Engineer: The target is a DUF3263 domain-containing protein from Actinomycetes, possibly just one domain of it, and the binder is a nanobody.

Target: MEHIPAPRDGDEPAPPAAAEPALSEREQQILAFEQKWWKHAGAKEQAIRDTFELSSTRYYQLLNALLDNPAALAHDPVLVGRLRRLRSTRARTRRR

Starting nanobody: QVQLVESGGGLVQAGGSLRLSCAASGRTTDDYAIGWFRQAPGKEREIVGAIRLNLDNPYYADSVRGRVTISRDYAQNTVYLQMNSLKPEDTAVYYCAAYDYSSPNSSVDEDEFDYWGQGTQVTVSS

This is the structural model for those sequences.
């Protein structure tokens, strides 16, 4: 009897290192949208609904995930760097 | 803490040009937005234009579009407002203002601006 063990599922190859998928069109539009100026409170949230057909909550969930994507940093390093710093600053200034 | 000092105001004839300067001192890093506001006698203060340091995307109010340019001299910590084709309705006290980009809003609402200069008078005669 041969010593041929059954294949195991735990030996999946690692994905190619750090090959970043290109940003989707929506993801690129979100980054461009973050560069805009707003005239008053609420204007951004209305424009999110009009532009993306998203709630503010879903938009910011997508943005937060996008800021952790290396492809976003490569696409617009100055903007993404600033937004990451803003996120970090708010975390430090929150009440415990 | 940021201190802002405007200069370059004065009297100019209609059709003329004037360059205002906003000298910043203190912690003026790449994380600040700088705005120019103006207040004519008896009117509310209004945005003229704004720039985020290190982003090439300035804002200009419709009332001045095509007639003003905001630029900066990073080495001197100075932001300029170049105004051309001046009209008597441009007569106002002009203020330089700033806020820390750690605010989540990219806004030209004056309530977002934490630091203000003393203002410089611009008078445009006919």
């Amino acid at each position: 009897m041969e010593h041929i063990p059954a294949p195991r599922d735990g030996d999946e190859p690692a994905p190619p290192a750090a090959a970043e998928p290109a940003l989707s069109e929506r993801e690129q539009q979100i980054l461009a949208f973050e560069q805009k100026w707003w005239k008053h409170a609420g204007a951004k949230e209305q424009a999110i609904r009009d532009t993306f057909e998203l709630s503010s909550t879903r938009y910011y969930q997508l943005l937060n995930a996008l800021l952790d994507n290396p492809a976003a940093l490569a696409h617009d390093p100055v903007l993404v760097g600033r937004l990451r710093r803003l996120r970090s600053t708010r975390a430090r200034t929150r009440r415990r | 803490q940021v201190q802002l000092v405007e200069s370059g105001g004065g009297l100019v004839q209609a059709g003329g040009s004037l360059r205002l300067s906003c000298a910043a001192s203190g912690r003026t890093t790449d994380d600040y937005a700088i705005g120019w506001f103006r207040q004519a006698p008896g009117k509310e203060r209004e945005i003229v234009g704004a720039i985020r340091l290190n982003l090439d995307n300035p804002y200009y109010a419709d009332s001045v579009r095509g007639r003003v340019t905001i630029s900066r001299d990073y080495a001197q910590n100075t932001v300029y407002l170049q105004m051309n084709s001046l009209k008597p309705e441009d007569t106002a006290v002009y203020y330089c203002a700033a806020y820390d980009y750690s605010s989540p809003n990219s806004s030209v609402d004056e309530d977002e601006f934490d630091y203000w200069g003393q203002g410089t008078q611009v008078t445009v005669s006919s």

Where do they meet?

Analyst: At a target loop containing Trp37, Trp38 and Lys39, and a helix bearing Arg82 and Arg85. Numbering is sequential along each chain, with no antibody scheme. Structures and outcomes alike are computed, with each effect drawn from comparing predicted interfaces rather than from measurement.

Engineer: Each step is compared with the incumbent, the best design so far. The first combines N54L, Y101A and D109N. Asn54 in CDR2 grazes target Val78 and Arg82. In CDR3, Tyr101 rests against Arg82, and Asp109 skims the target from Trp38 to Ala41. What happens?

Analyst: Predicted affinity is much higher, and all three mutations carry forward. The pose shifts: Leu54 sits against target Leu86 and Thr89, Ala101 grazes Leu86 and Arg90, and Asn109 still skims the loop. Binder Arg52 also reaches Leu86, while binder Leu55 trades Val78 for Leu83 and a backbone hydrogen bond to Arg82. Better hydrophobic packing along the helix may explain the gain, but no single mutation can be credited.

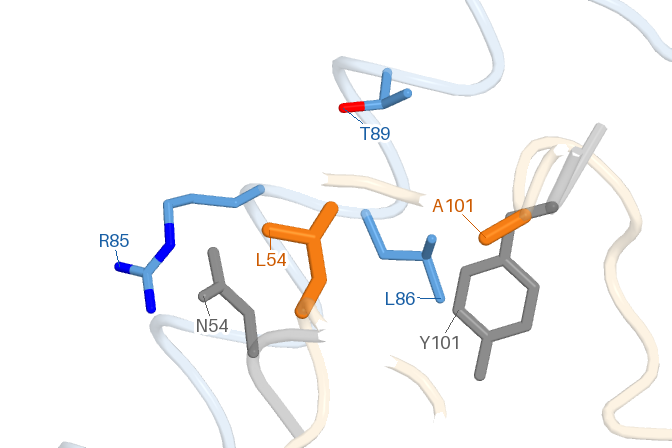
N54L and Y101A, with the old binder laid onto the new pose, old side chains in gray, new ones in orange, and target Arg85, Leu86 and Thr89 in blue. Each close-up shows one of several predicted models, with close polar atoms joined by dashes; the text counts only contacts that most of the models share.

Engineer: Next come S106K, N109L and F113E in CDR3. Ser106 lies against target Trp37 and hydrogen-bonds with Trp38, backbone to backbone. Asn109 skims the loop, and Phe113 has no consistent contact.

Analyst: The variant ranks far lower and is dropped. It has no reliable predicted pose. Lysine may crowd the backbone pairing, though either accompanying mutation could be responsible.

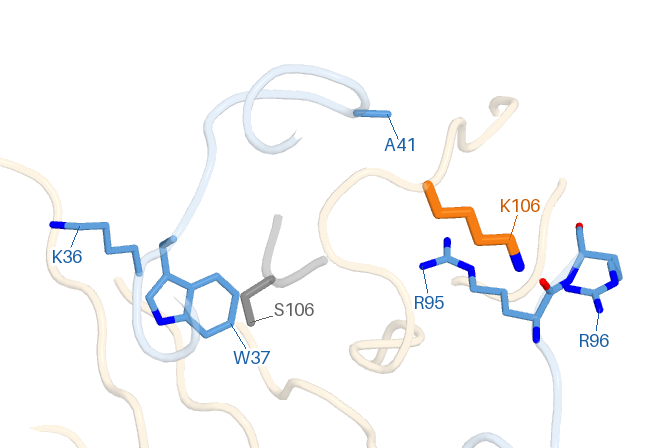
S106K, laid onto the earlier pose, with target Lys36, Trp37, Ala41, Arg95 and Arg96.

Engineer: What about L55W, N105K and N109Y? Leu55 contacts target Arg82, Leu83 and Leu86, Asn105 rests against Lys44, and Asn109 lightly touches the loop.

Analyst: Together they are predicted to weaken binding greatly, so the incumbent stays. Trp55 lies against target Gln35 and Leu79 instead, Lys105 adds a salt bridge to Glu45, and Tyr109 covers Lys39 through Ala41. Binder Arg52 loses its packing against Leu86, as does Asn57 against Trp37. The lost contacts plausibly outweigh the new ones.

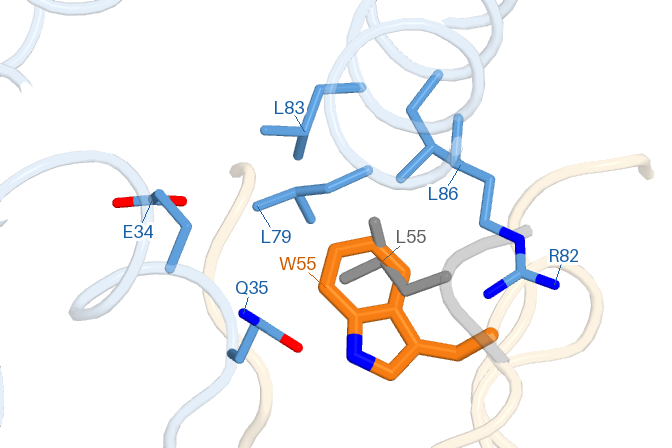
L55W with target Glu34, Gln35, Leu79, Arg82, Leu83 and Leu86.

Engineer: S103L replaces a CDR3 serine that only brushes target Arg90. How does it fare?

Analyst: Predicted affinity is about the same, and the mutation is not kept. Leucine also just brushes Arg90, while binder Val108 loses contact with target Lys39. The larger side chain apparently finds little to cover.

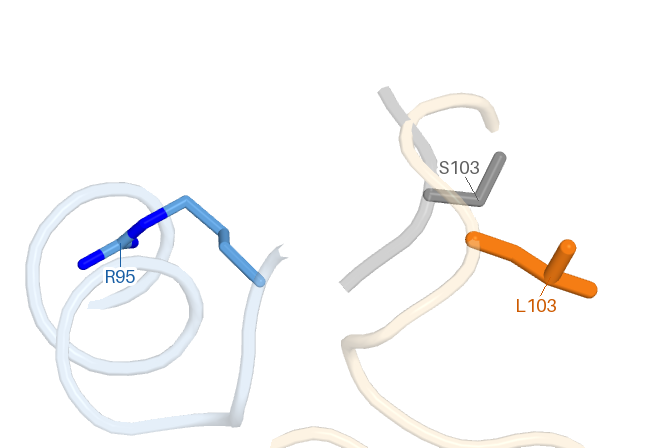
S103L with target Arg95.

Engineer: And L54F, where the leucine sits against target Leu86 and Thr89?

Analyst: It ranks lower, so leucine stays. Phenylalanine keeps Leu86 but exchanges Thr89 for Arg85. A flat ring may fit this part of the helix less well than a branched aliphatic chain.

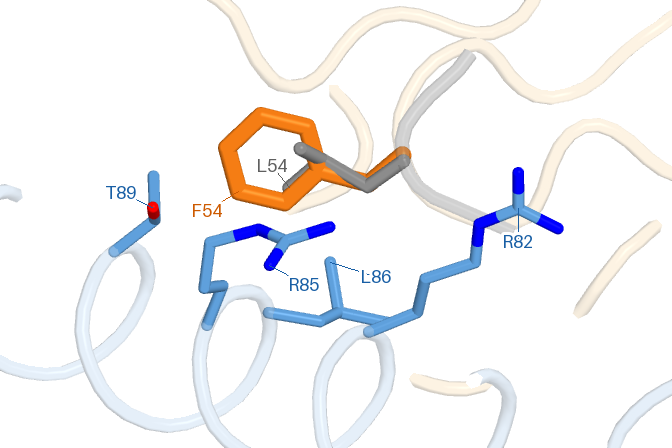
L54F with target Arg82, Arg85, Leu86 and Thr89.

Engineer: V108R changes a CDR3 valine that contacts target Trp37 and Lys39 and pairs with the backbone of Trp38.

Analyst: This is predicted to strengthen binding, and it joins the incumbent. Arginine preserves those contacts and also lies against Trp38. Its long chain and flat, charged tip suit an aromatic neighbour, which probably accounts for the gain.

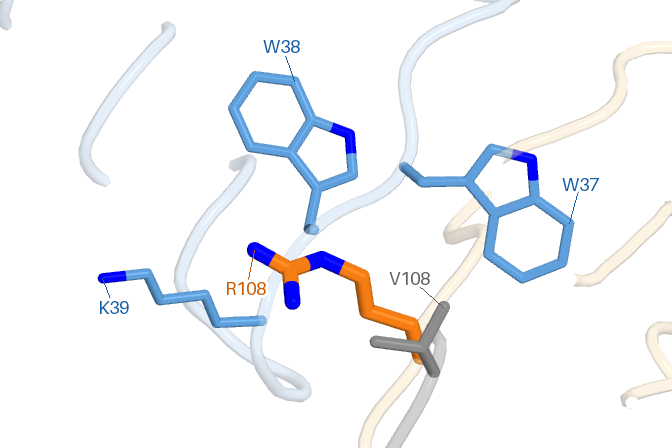
V108R with target Trp37, Trp38 and Lys39.

Engineer: N109D restores the original aspartate. Asn109 now rests against target His40 and shares a backbone hydrogen bond with Lys39. Does the charge matter?

Analyst: The ranking is essentially unchanged, and asparagine remains. Aspartate makes the same contacts, presumably because it has a similar shape and the hydrogen bond uses only backbone atoms.

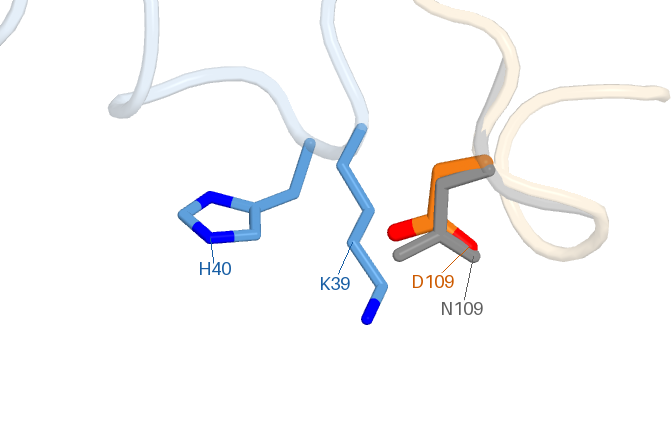
N109D with target Lys39 and His40.

Engineer: What does P104A do? This CDR3 proline contacts target Tyr60 and Arg90, and its backbone hydrogen-bonds to Lys44.

Analyst: Predicted affinity holds level, so proline is retained. Alanine gives up those contacts for a backbone hydrogen bond to Arg90. Binder Leu54 gains target Arg85, while binder Asn57 loses its packing against Trp37. These changes may roughly cancel.

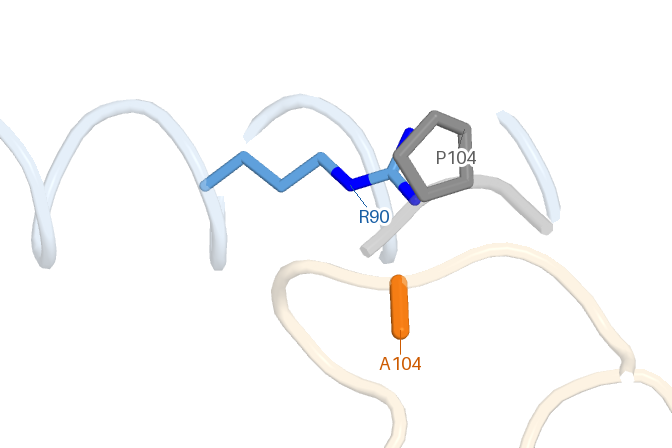
P104A with target Arg90, the old binder laid onto the new pose.

Engineer: Now D31S, R52N and S106G together. Asp31 in CDR1 touches target Leu86. Arg52 contacts Trp37 and Leu86, close to the like charge of target Arg90. Ser106 lies against Trp37 and pairs with the Trp38 backbone.

Analyst: Predicted affinity falls sharply, and none is kept. No dependable pose emerges. Shortening Arg52 could remove packing, and glycine could loosen CDR3, but their effects cannot be separated from each other or from D31S.

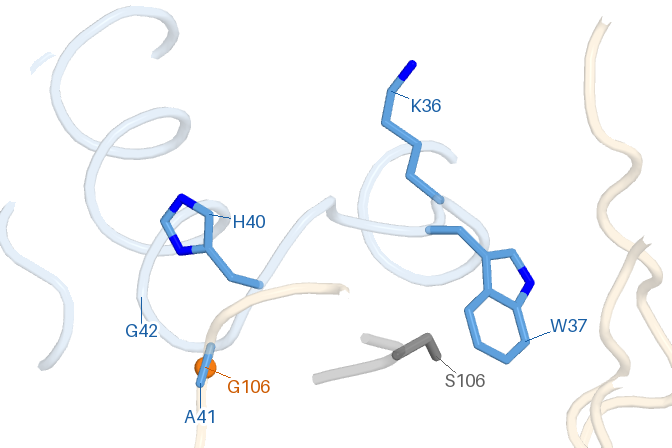
S106G, laid onto the earlier pose, with target Lys36, Trp37, His40, Ala41 and Gly42.

Engineer: How about A33V? This CDR1 alanine makes only glancing contact with target Trp37.

Analyst: It ranks far lower, leaving alanine in place. The complex is too uncertain to read contacts from. There may be no room for a branched side chain beside the tryptophan.

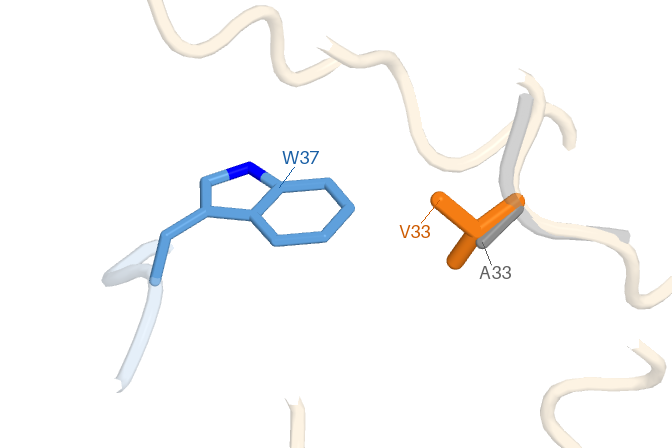
A33V, laid onto the earlier pose, with target Trp37.

Engineer: N57I replaces a CDR2 asparagine that hydrogen-bonds to the backbone of target Gln35. It also rests against Trp37 and hydrogen-bonds to it through its own backbone.

Analyst: Binding is predicted to be much weaker, so asparagine stays. Isoleucine loses all of that and merely grazes target Leu79, although binder Leu54 gains Arg85. Its side chain cannot hydrogen-bond, which likely unseats this stretch of CDR2.

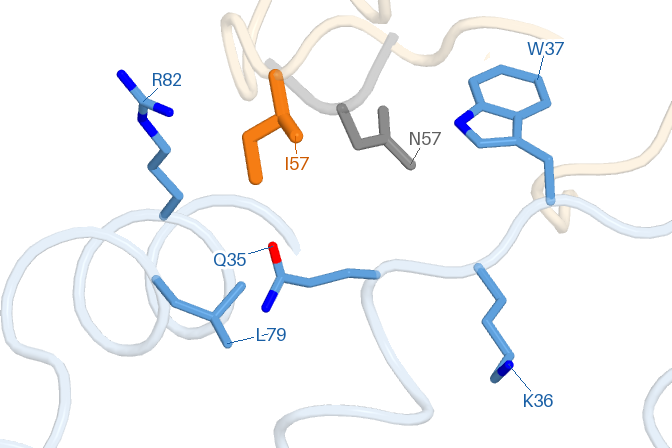
N57I with target Gln35, Lys36, Trp37, Leu79 and Arg82.

Engineer: What of R52F, N57Y and P104S? Arg52 contacts target Trp37 and Leu86, Asn57 holds Gln35 and Trp37, and Pro104 meets Lys44, Tyr60 and Arg90.

Analyst: The combination ranks far below the incumbent and is discarded. It cannot be placed on the target with confidence. The new rings may crowd Trp37, and losing Asn57 is a plausible cause given N57I, but this step isolates neither.

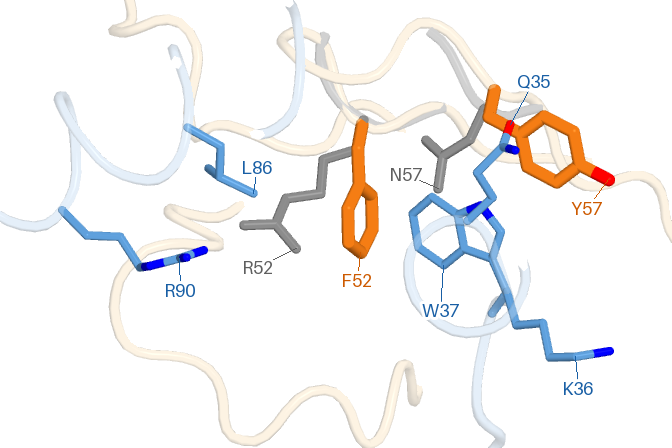
N57Y and R52F, laid onto the earlier pose, with target Gln35, Lys36, Trp37, Leu86 and Arg90.

Engineer: R108H changes the arginine lying along target Trp37, Trp38 and Lys39, with its backbone paired to Trp38.

Analyst: Predicted affinity is far lower, and arginine stays. The pose is unreliable. Since the smaller valine supports a pose, length alone seems an unlikely explanation. Histidine's rigid ring may simply fit poorly against this loop.

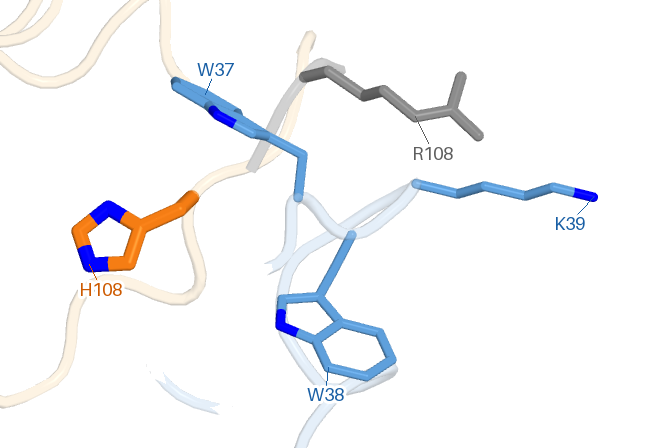
R108H, laid onto the earlier pose, with target Trp37, Trp38 and Lys39.

Engineer: S103L comes up again, now with Arg108 present. The serine still only brushes target Arg90.

Analyst: This time it ranks higher and is carried forward. Leu103 settles against target Ala41, and binder Glu112 gains a hydrogen bond to that residue's backbone. Binder Pro104 switches its backbone hydrogen bond from Lys44 to Arg90 and leaves Tyr60, while Arg108 leaves Trp37. Arg108 is the only sequence difference from the earlier attempt, so it may let CDR3 sit where leucine finds a hydrophobic partner.

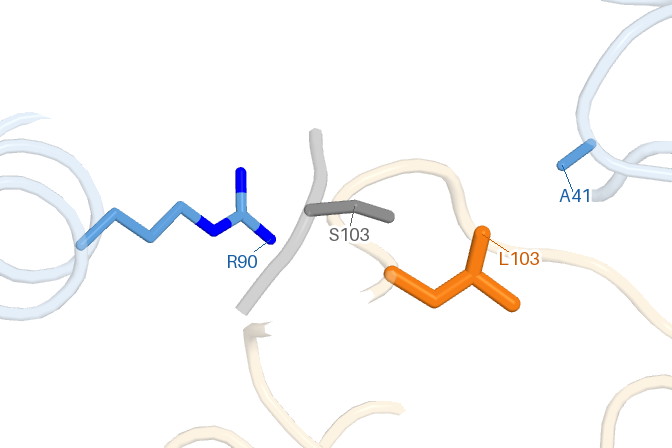
S103L with target Ala41 and Arg90.

Engineer: And A50G, at a CDR2 alanine that sits against target Trp37?

Analyst: That is predicted to weaken binding severely, so alanine is kept. No trustworthy pose remains. The methyl group probably helps seat the tryptophan, and glycine may also make the binder's strand more flexible.

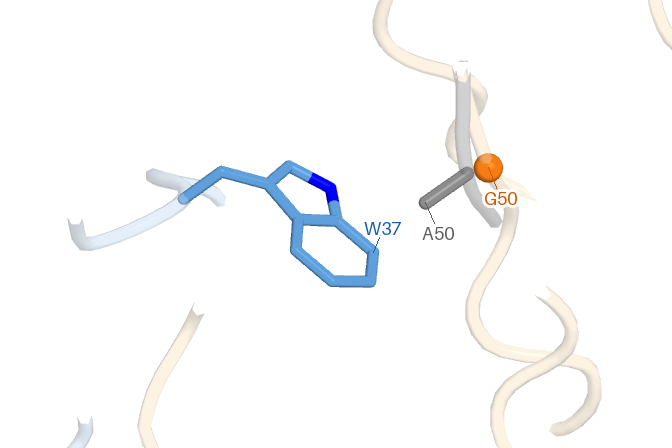
A50G, laid onto the earlier pose, with target Trp37.

Engineer: A33L returns to the alanine that lightly touches target Trp37. How does leucine do?

Analyst: It ranks far lower and is dropped, again without a reliable pose. Valine and leucine both faring badly suggests a size limit here.

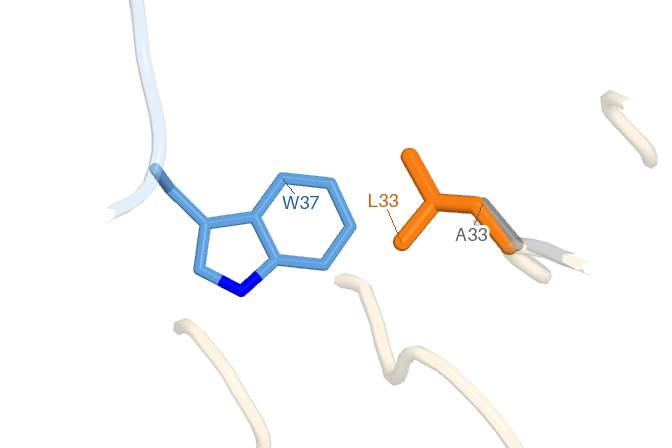
A33L, laid onto the earlier pose, with target Trp37.

Engineer: N109D also comes up again, now with Leu103 present. Asn109 still contacts target His40 and pairs with the Lys39 backbone.

Analyst: Here predicted affinity is lower, so asparagine stays. Aspartate keeps those contacts, but binder Ser107 loses His40, and binder Glu112 loses its hydrogen bond to Ala41. The added negative charge may repel Glu112. That bond appears only after S103L, which could explain why the same mutation is neutral earlier.

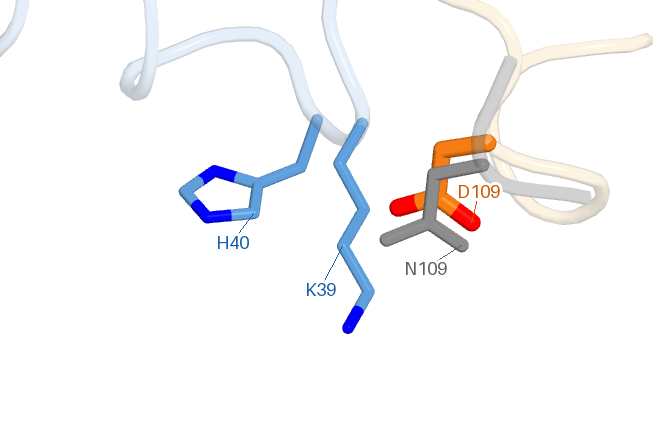
N109D with target Lys39 and His40.

Engineer: Which design ranks highest overall?

Analyst: The one carrying N54L, Y101A, S103L, V108R and D109N. Its modelled interface is confident, and its predicted affinity is far higher than the starting nanobody's.

Final nanobody: QVQLVESGGGLVQAGGSLRLSCAASGRTTDDYAIGWFRQAPGKEREIVGAIRLLLDNPYYADSVRGRVTISRDYAQNTVYLQMNSLKPEDTAVYYCAAYDASLPNSSRNEDEFDYWGQGTQVTVSS

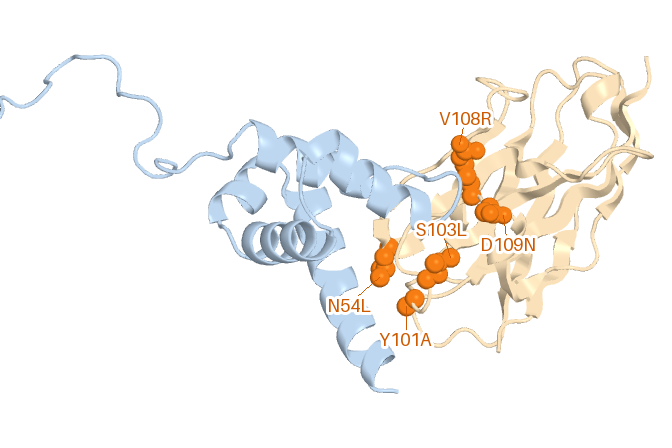
The whole final complex, with the target pale blue, the binder pale orange, and side chains that differ from the start as orange spheres.

Engineer: So what does this target want from a binder?

Analyst: The predictions favor a close fit around target Trp37, supplied by binder Ala50, Arg52, Asn57, Tyr59 and Ser106. Single mutations support alanine at 50, alanine at nearby 33, and a hydrogen-bonding asparagine at 57.

Along the target loop, they favor backbone pairing from binder positions 106, 108 and 109, with arginine at 108 against Trp38. With that arginine present, leucine is preferred at 103, against target Ala41, and then neutral asparagine at 109. On the helix, binder Leu54 and Leu55 cover the hydrophobic patch around Leu86. Binder Asp31 and Asp56 form salt bridges with target Arg90 and Arg82 respectively, though neither is tested alone.

The predictions disfavor bulk at 33, glycine at 50, phenylalanine at 54, isoleucine at 57 and histidine at 108. They also argue against judging CDR3 mutations apart from their neighbours, since a neutral change can become a gain or a loss once another position changes.